User: The target is a bacterial four helix bundle protein.

Target sequence: MNKNTNKKYDLEDRLIEFAVLIIKIAENLKNSRAGNHIAGQIVRSGTSPSLNYGEAQSAESLSDFIHKFKILLKELRETRVALKIIKRVPLINDIELVDKGITECNELISIFVKSIDTANKNTKKDKNN

Starting nanobody sequence: EVQLVESGGGLVQAGGSLRLFCAASGFTVSDASMSWLRQAPGKRREWVALINAFGFRDYADSVKDRFTISRDNAKNTVSLQMNSLKPEDTAIYFCARGRDEIGFESLDDVEYWGQGTQVTVSS

Predicted starting complex, target first:
């Protein structure tokens, strides 16, 4: 039985596919001042997680690695808020596309929150020893 | 049951190369933080290299640019390629799994140890 239990070795590709999805959403936004403005914002914030993940692979230390993951998480949270705004105005006709983005963004946030929280707890244990 | 079994140790001349292997069972190496540590005669154990669940790799300053940690997910192994070996690299080398996915630079954060493999670098 082939179980795909290792989401983490595919995580870079998953973040790239998220960036692709965000670009598709941005290209489908209403051609208005608000739509054009938020499109620029989510292209930046939605592509940044994949770039920060790549940079984390070349981090100079474990502490630098964790810092880059925290930046990545911040960008995911910004993108989630922007997607919720896009849905609620609305700034797009294809609401299903935005919902797909929100769902994937939530899953990615959950992955990185869990990993960062666990590492912070272990760092405190090491310091007390 | 988690087990870590090291192999590939031996005697090598200074300037030479050696590759250590760590076969893991009871878990998937790509889901964990994995490290190599070493203990030279009469010295404290020290961390040597890390590969975490996200593919990040880190090295002690004393081995940087000479050692390369890697993993083979299909064989569920972690390896340490050691180039340009020095007599100071003589030690028992241990494969270890950390308690979290990101990793550790402290000996106290090792969850599972292998039994170790001896590396001896002659002048």
């Amino acid at each position: 039985m082939n179980k795909n239990t290792n989401k983490k070795y595919d995580l870079e590709d998953r973040l790239i596919e998220f960036a692709v999805l965000i670009i598709k959403i941005a290209e489908n936004l209403k051609n208005s001042r608000a739509g054009n403005h938020i499109a620029g914002q989510i292209v930046r914030s939605g592509t940044s997680p994949s770039l920060n993940y790549g940079e984390a692979q070349s981090a100079e230390s474990l502490s630098d690695f964790i810092h880059k993951f925290k930046i990545l998480l911040k960008e995911l949270r910004e993108t989630r808020v922007a997607l919720k705004i896009i849905k609620r105005v609305p700034l797009i006709n294809d609401i299903e596309l935005v919902d797909k983005g929100i769902t994937e963004c939530n899953e990615l946030i959950s992955i990185f929150v869990k990993s960062i929280d666990t590492a912070n707890k272990n760092t405190k244990k090491d310091k007390n020893n | 049951e988690v087990q870590l079994v090291e192999s590939g140790g031996g005697l090598v001349q200074a300037g030479g190369s050696l590759r250590l292997f760590c076969a893991a069972s009871g878990f998937t190496v790509s889901d964990a933080s994995m490290s190599w540590l070493r203990q030279a005669p009469g010295k404290r154990r020290e961390w040597v290299a890390l590969i975490n669940a996200f593919g990040f790799r880190d090295y002690a300053d004393s081995v940087k640019d000479r050692f390369t940690i890697s993993r083979d997910n299909a064989k569920n192994t972690v390896s340490l390629q050691m180039n340009s070996l020095k007599p100071e690299d003589t030690a028992i080398y241990f494969c270890a799994r950390g308690r979290d996915e990101i990793g550790f630079e402290s000996l106290d954060d090792v969850e599972y140890w292998g039994q170790g493999t001896q590396v001896t670098v002659s002048s």

Reply: All structures and outcomes here are computed predictions, with no binding measurements behind them.

User: In the model, does S30->T + N52->L in the nanobody tighten or loosen the complex?

Reply: It loosens the modelled complex greatly. Binder S30 in CDR1 only grazes target N6, and binder N52 in CDR2 grazes target F65, yet the variant cannot be placed reliably on the target. Such light contacts don't explain the loss, and neither mutation can be singled out.

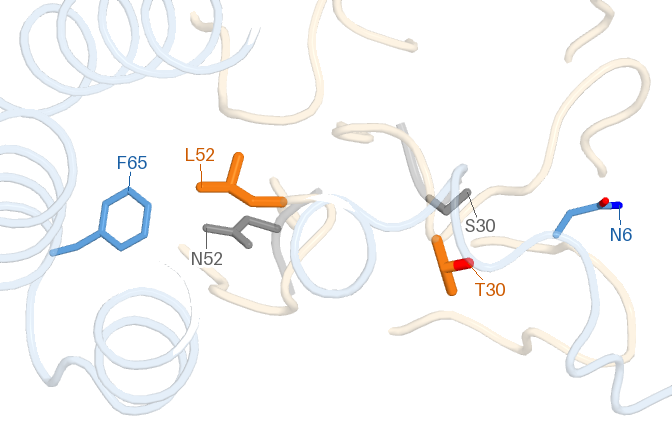
S30->T + N52->L near target N6 and F65, with old side chains gray, new ones orange and target residues blue. These views use one predicted model apiece and draw its polar contacts as dashes; a bond that most other predictions lack is treated as absent in the text.

User: So if I introduce F54->L + I102->Y, does binding go down?

Reply: Yes, predicted binding drops sharply. Binder F54 in CDR2 rests against target K8, L11, Y53, F65, F69 and S115, while binder I102 in CDR3 meets target F65, I66, S115 and A119. The variant has no convincing binding mode. Shrinking one side chain and enlarging the other may spoil the fit to this largely hydrophobic patch.

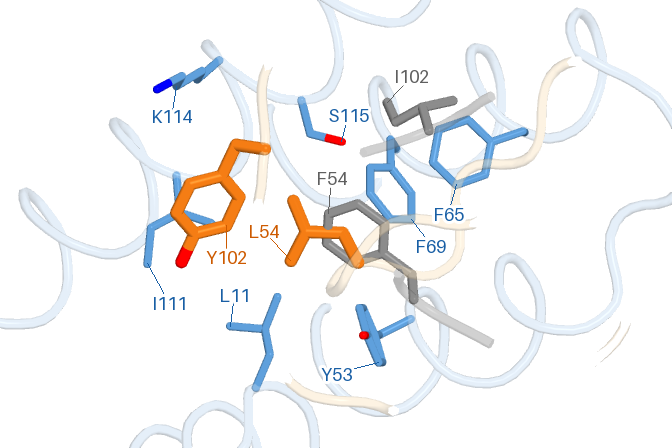
F54->L + I102->Y with target L11, Y53, F65, F69 and S115.

User: With F54->M, does the binder become less sticky?

Reply: Yes, it is predicted to be far less sticky. The original F54 combines broad packing with a backbone hydrogen bond to target Q57, but with methionine no dependable arrangement emerges. Hydrophobicity alone seems insufficient, and the site probably favors a flat, rigid ring.

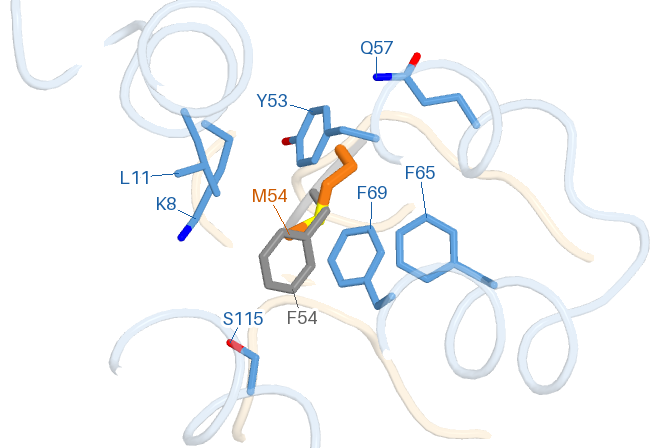
F54->M with target K8, L11, Y53, Q57, F65, F69 and S115.

User: Evaluate the effect of S30->E on affinity.

Reply: There is no discernible effect on predicted affinity. Where serine grazed target N6, glutamate packs against it and hydrogen bonds to both N6 and the backbone of target K7. Binder E101 also gains a salt bridge to K7. These polar gains may merely repay the cost of shedding water. The starting sequence remains the best design so far.

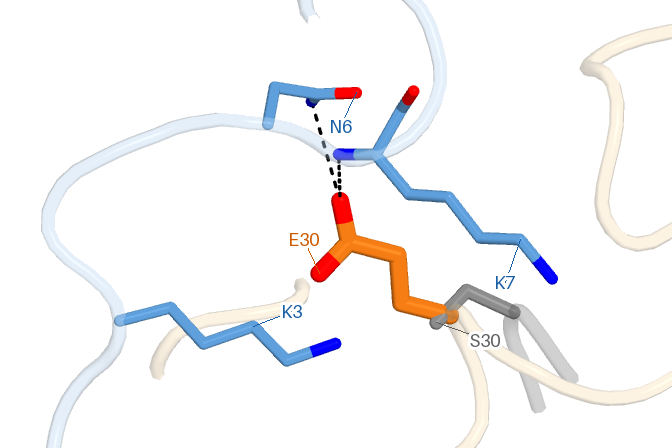
S30->E with target K3, N6 and K7.

User: Does D109->L tighten or loosen the modelled complex?

Reply: It loosens the modelled complex severely. Binder D109 in CDR3 only brushes target N122, but with leucine the binder's position becomes uncertain. That faint contact doesn't account for the result, though the aspartate might help shape the loop.

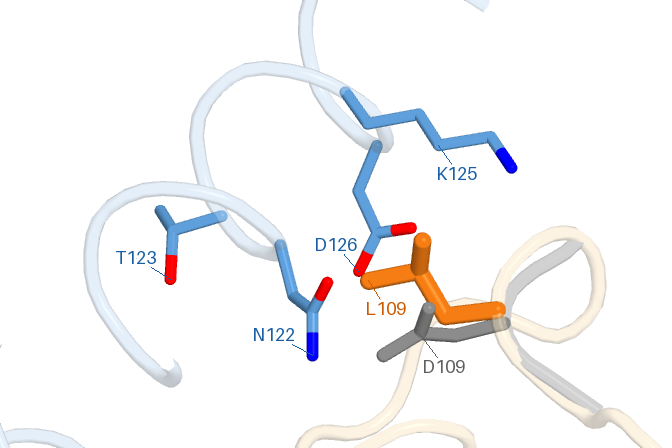
D109->L laid onto the earlier design's pose, with target N122, T123, K125 and D126.

User: If I introduce D108->L, does binding go down?

Reply: No, predicted binding holds steady. This CDR3 aspartate skims target N129, and leucine skims target K125 and D126 instead. The position appears peripheral, and the mutation is not kept.

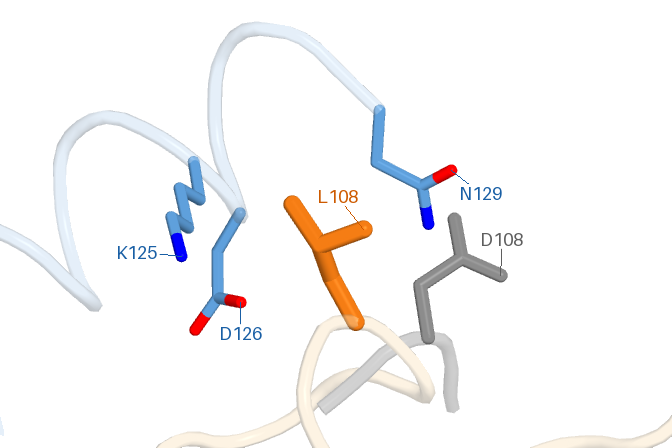
D108->L with target K125, D126 and N129.

User: Is the F104->L variant less sticky toward the target?

Reply: No, it is predicted to be about equally sticky. Binder F104 in CDR3 makes only glancing contact with target L62, and leucine makes no lasting contact, so this ring seems to contribute little. The starting sequence is still the best design so far.

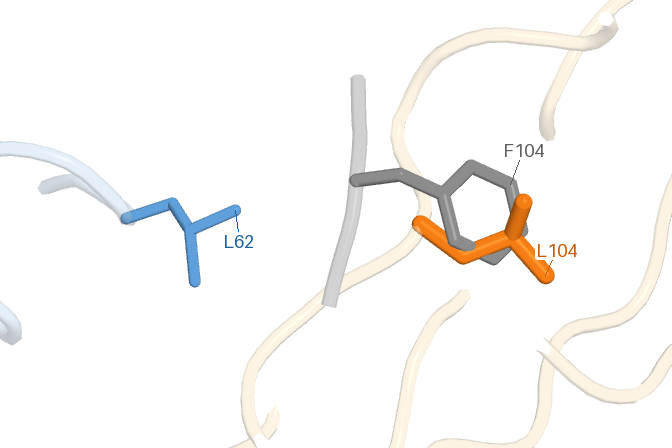
F104->L with target L62.

User: Evaluate the effect of D58->N on affinity.

Reply: Predicted affinity increases, making this the best design so far. Binder D58 in CDR2 hydrogen bonds to the backbone of target L62, whereas asparagine only brushes target E60, S61 and L62. The gain comes despite a lost bond, perhaps because a neutral amide sits more comfortably than a negative charge near the acidic E60.

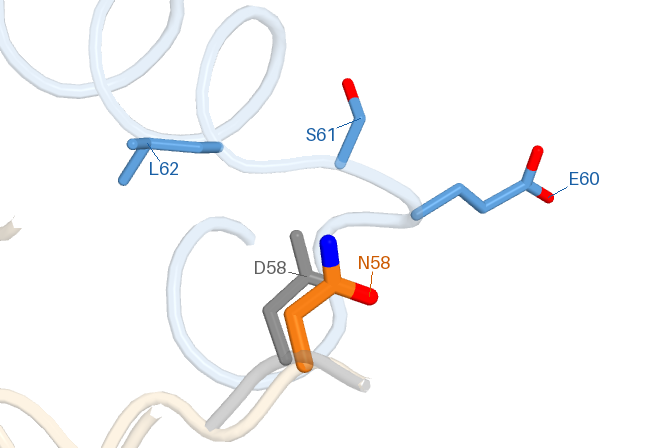
D58->N with target E60, S61 and L62.

User: With D58->N carried forward, does N52->Y + A53->V tighten or loosen the complex?

Reply: It loosens the predicted complex greatly. Beforehand, binder N52 just reaches target F65 and binder A53 has no persistent contact. Afterward, no reliable docking is found. Extra bulk beside binder F54 may distort CDR2. Both variants that alter N52 fare badly, but each carries a second mutation, so the cause remains open.

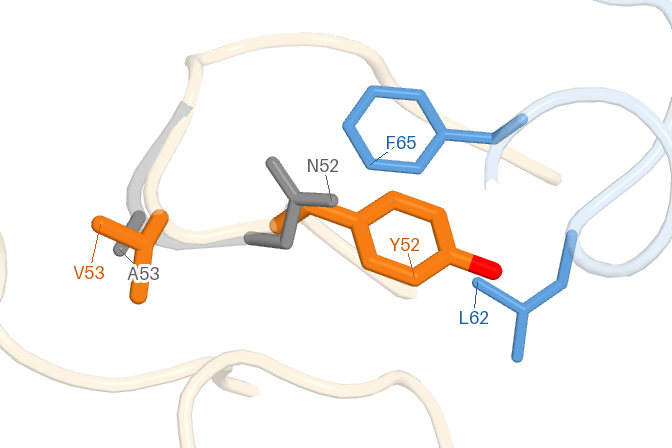
N52->Y + A53->V laid onto the earlier design's pose, with target L62 and F65.

User: So if I introduce E101->P, does binding go down?

Reply: Yes, predicted binding drops. Binder E101 in CDR3 hydrogen bonds to target S115, while proline keeps no stable contact, and binder F54 also loses its packing against S115. Proline has no polar side chain for that bond, and its constrained backbone may shift the loop.

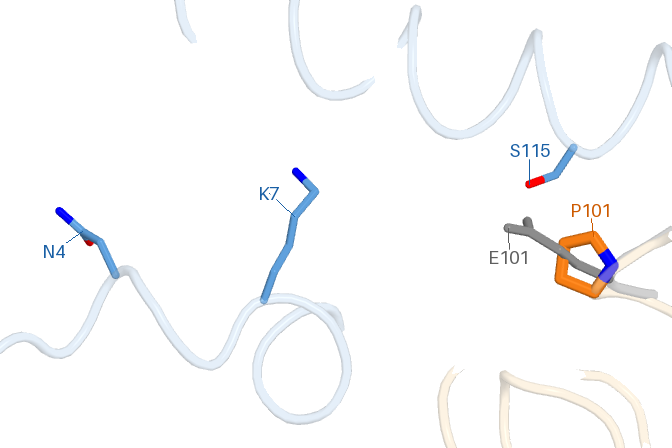
E101->P with target N4, K7 and S115.

User: With I102->G, does the binder become less sticky?

Reply: Yes, much less sticky in the prediction. Isoleucine lies against target F65, I66, S115 and A119, bridging two helical stretches. Glycine has no side chain to fill that space, and the variant finds no trustworthy fit. This suggests that binder I102 is a hydrophobic anchor.

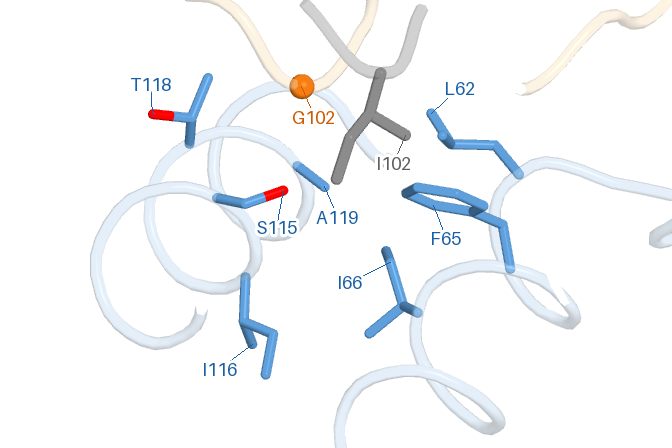
I102->G with target F65, I66, S115 and A119 and their neighbors.

User: Evaluate the effect of D100->G on affinity.

Reply: Computed affinity increases, and the mutation joins D58->N in the best design so far. Binder D100 in CDR3 sits against target T118 and A119 and hydrogen bonds to target N122. Glycine retains only a light touch on T118, but binder I102 now also reaches target F69. A smaller, more flexible residue may let that anchor settle deeper.

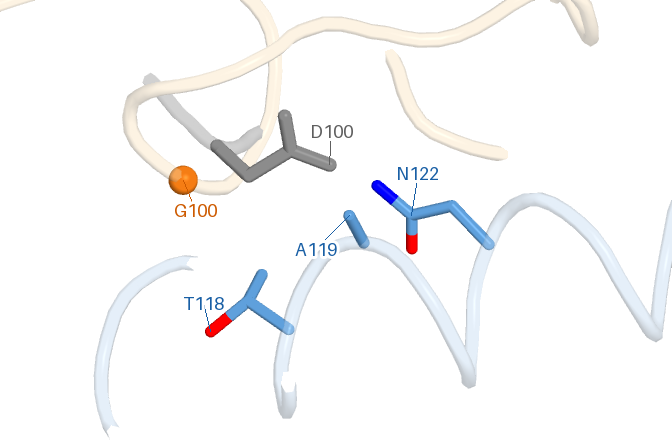
D100->G with target T118, A119 and N122.

User: In the model, does G55->Q + E101->D tighten or loosen the complex?

Reply: It tightens the modelled complex, so both mutations enter the best design so far. Binder Q55 in CDR2 grazes target Q57 as glycine did, and binder D101 preserves the hydrogen bond to target S115. The new contact is a backbone hydrogen bond from binder G103 to target N122. The shorter acid may draw CDR3 closer, but neither mutation can be credited alone.

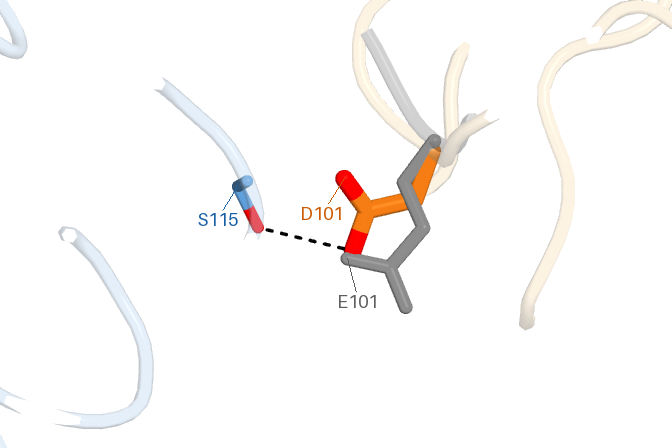
E101->D with target S115.

User: If I introduce F56->Y, does binding go down?

Reply: No, predicted binding stays about level. Binder F56 in CDR2 nestles against target A59, S61, L62 and F65. Tyrosine contacts target Q57, A59, L62 and F65 and hydrogen bonds to the backbones of target A59 and S61. Binder S106 and D109 also pick up contacts with target T123. The shared ring seems to matter more than these additions, and the mutation is not adopted.

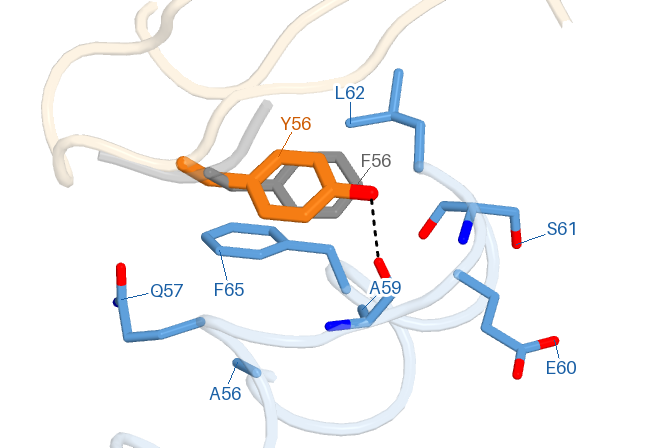
F56->Y with target Q57, A59, S61, L62 and F65.

User: Is the F56->L variant less sticky toward the target?

Reply: Yes, it is expected to be far less sticky. Leucine keeps the contact with target F65 but loses target A59, S61 and L62, and the bond from binder G103 to target N122 disappears. Since tyrosine is tolerated, it probably takes an aromatic ring to span this target loop and the adjoining helix.

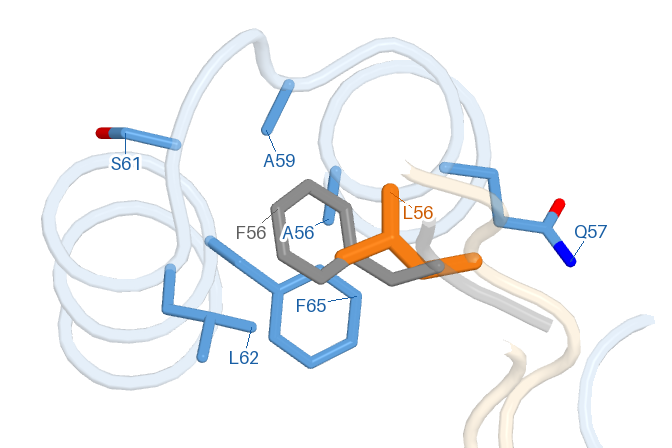
F56->L with target A56, Q57, A59, S61, L62 and F65.

User: Evaluate the effect of D31->T + F54->S on affinity.

Reply: Predicted affinity decreases steeply. Binder D31 in CDR1 has no sustained target contact, whereas binder F54 presses against target L11, Y53, F65, F69 and S115. The variant yields no credible bound structure. Trading the ring for a small polar group is the likelier cause, given F54->M, although D31->T is not tested alone.

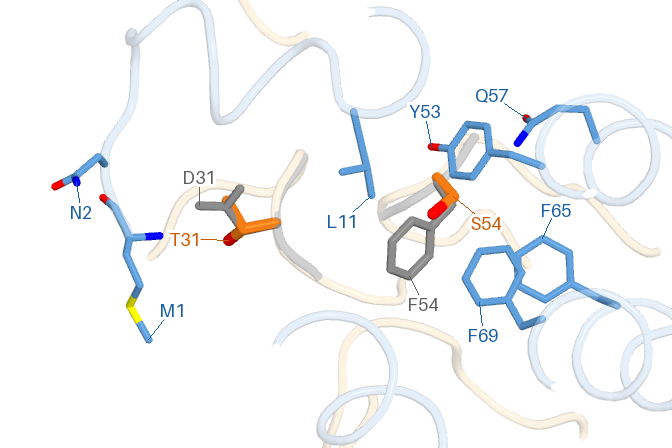
D31->T + F54->S laid onto the earlier design's pose, with target L11, Y53, Q57, F65 and F69.

User: Which design is best overall, and what does this target want from a binder?

Reply: The best carries G55->Q + D58->N + D100->G + E101->D and is predicted to bind far better than the start.

Final sequence: EVQLVESGGGLVQAGGSLRLFCAASGFTVSDASMSWLRQAPGKRREWVALINAFQFRNYADSVKDRFTISRDNAKNTVSLQMNSLKPEDTAIYFCARGRGDIGFESLDDVEYWGQGTQVTVSS

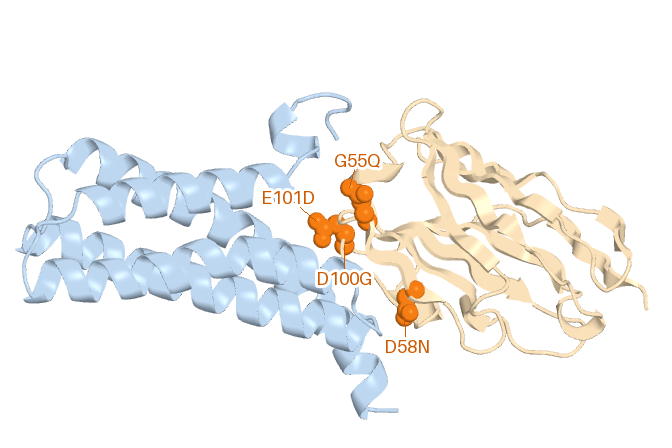
The whole final complex, with the target pale blue, the binder pale orange and side chains that differ from the start as orange spheres.

The predictions favor a hydrophobic core of binder F54, F56 and I102 gathered around target F65. They prefer phenylalanine at 54, an aromatic ring at 56, either phenylalanine or tyrosine, and the branched hydrocarbon of isoleucine at 102.

Around that core, they favor neutral asparagine at binder position 58, glycine at 100, and a side chain at 101 that hydrogen bonds to target S115, with D101 alongside Q55 faring best. In the final model, binder R99 and G103 hydrogen bond to target N122, and binder E105 leans on target L62. Binder D109 forms a salt bridge with target K125, although R99 brings a like charge close to that lysine.

The predictions argue against shrinking the core side chains, placing proline at binder position 101 or leucine at 109, and, less certainly, adding bulk at 52 and 53. The mutations tried alone at 30, 104 and 108 make little difference. Extra hydrogen bonds do not by themselves improve predicted binding, and giving one up can be worthwhile when the core stays intact.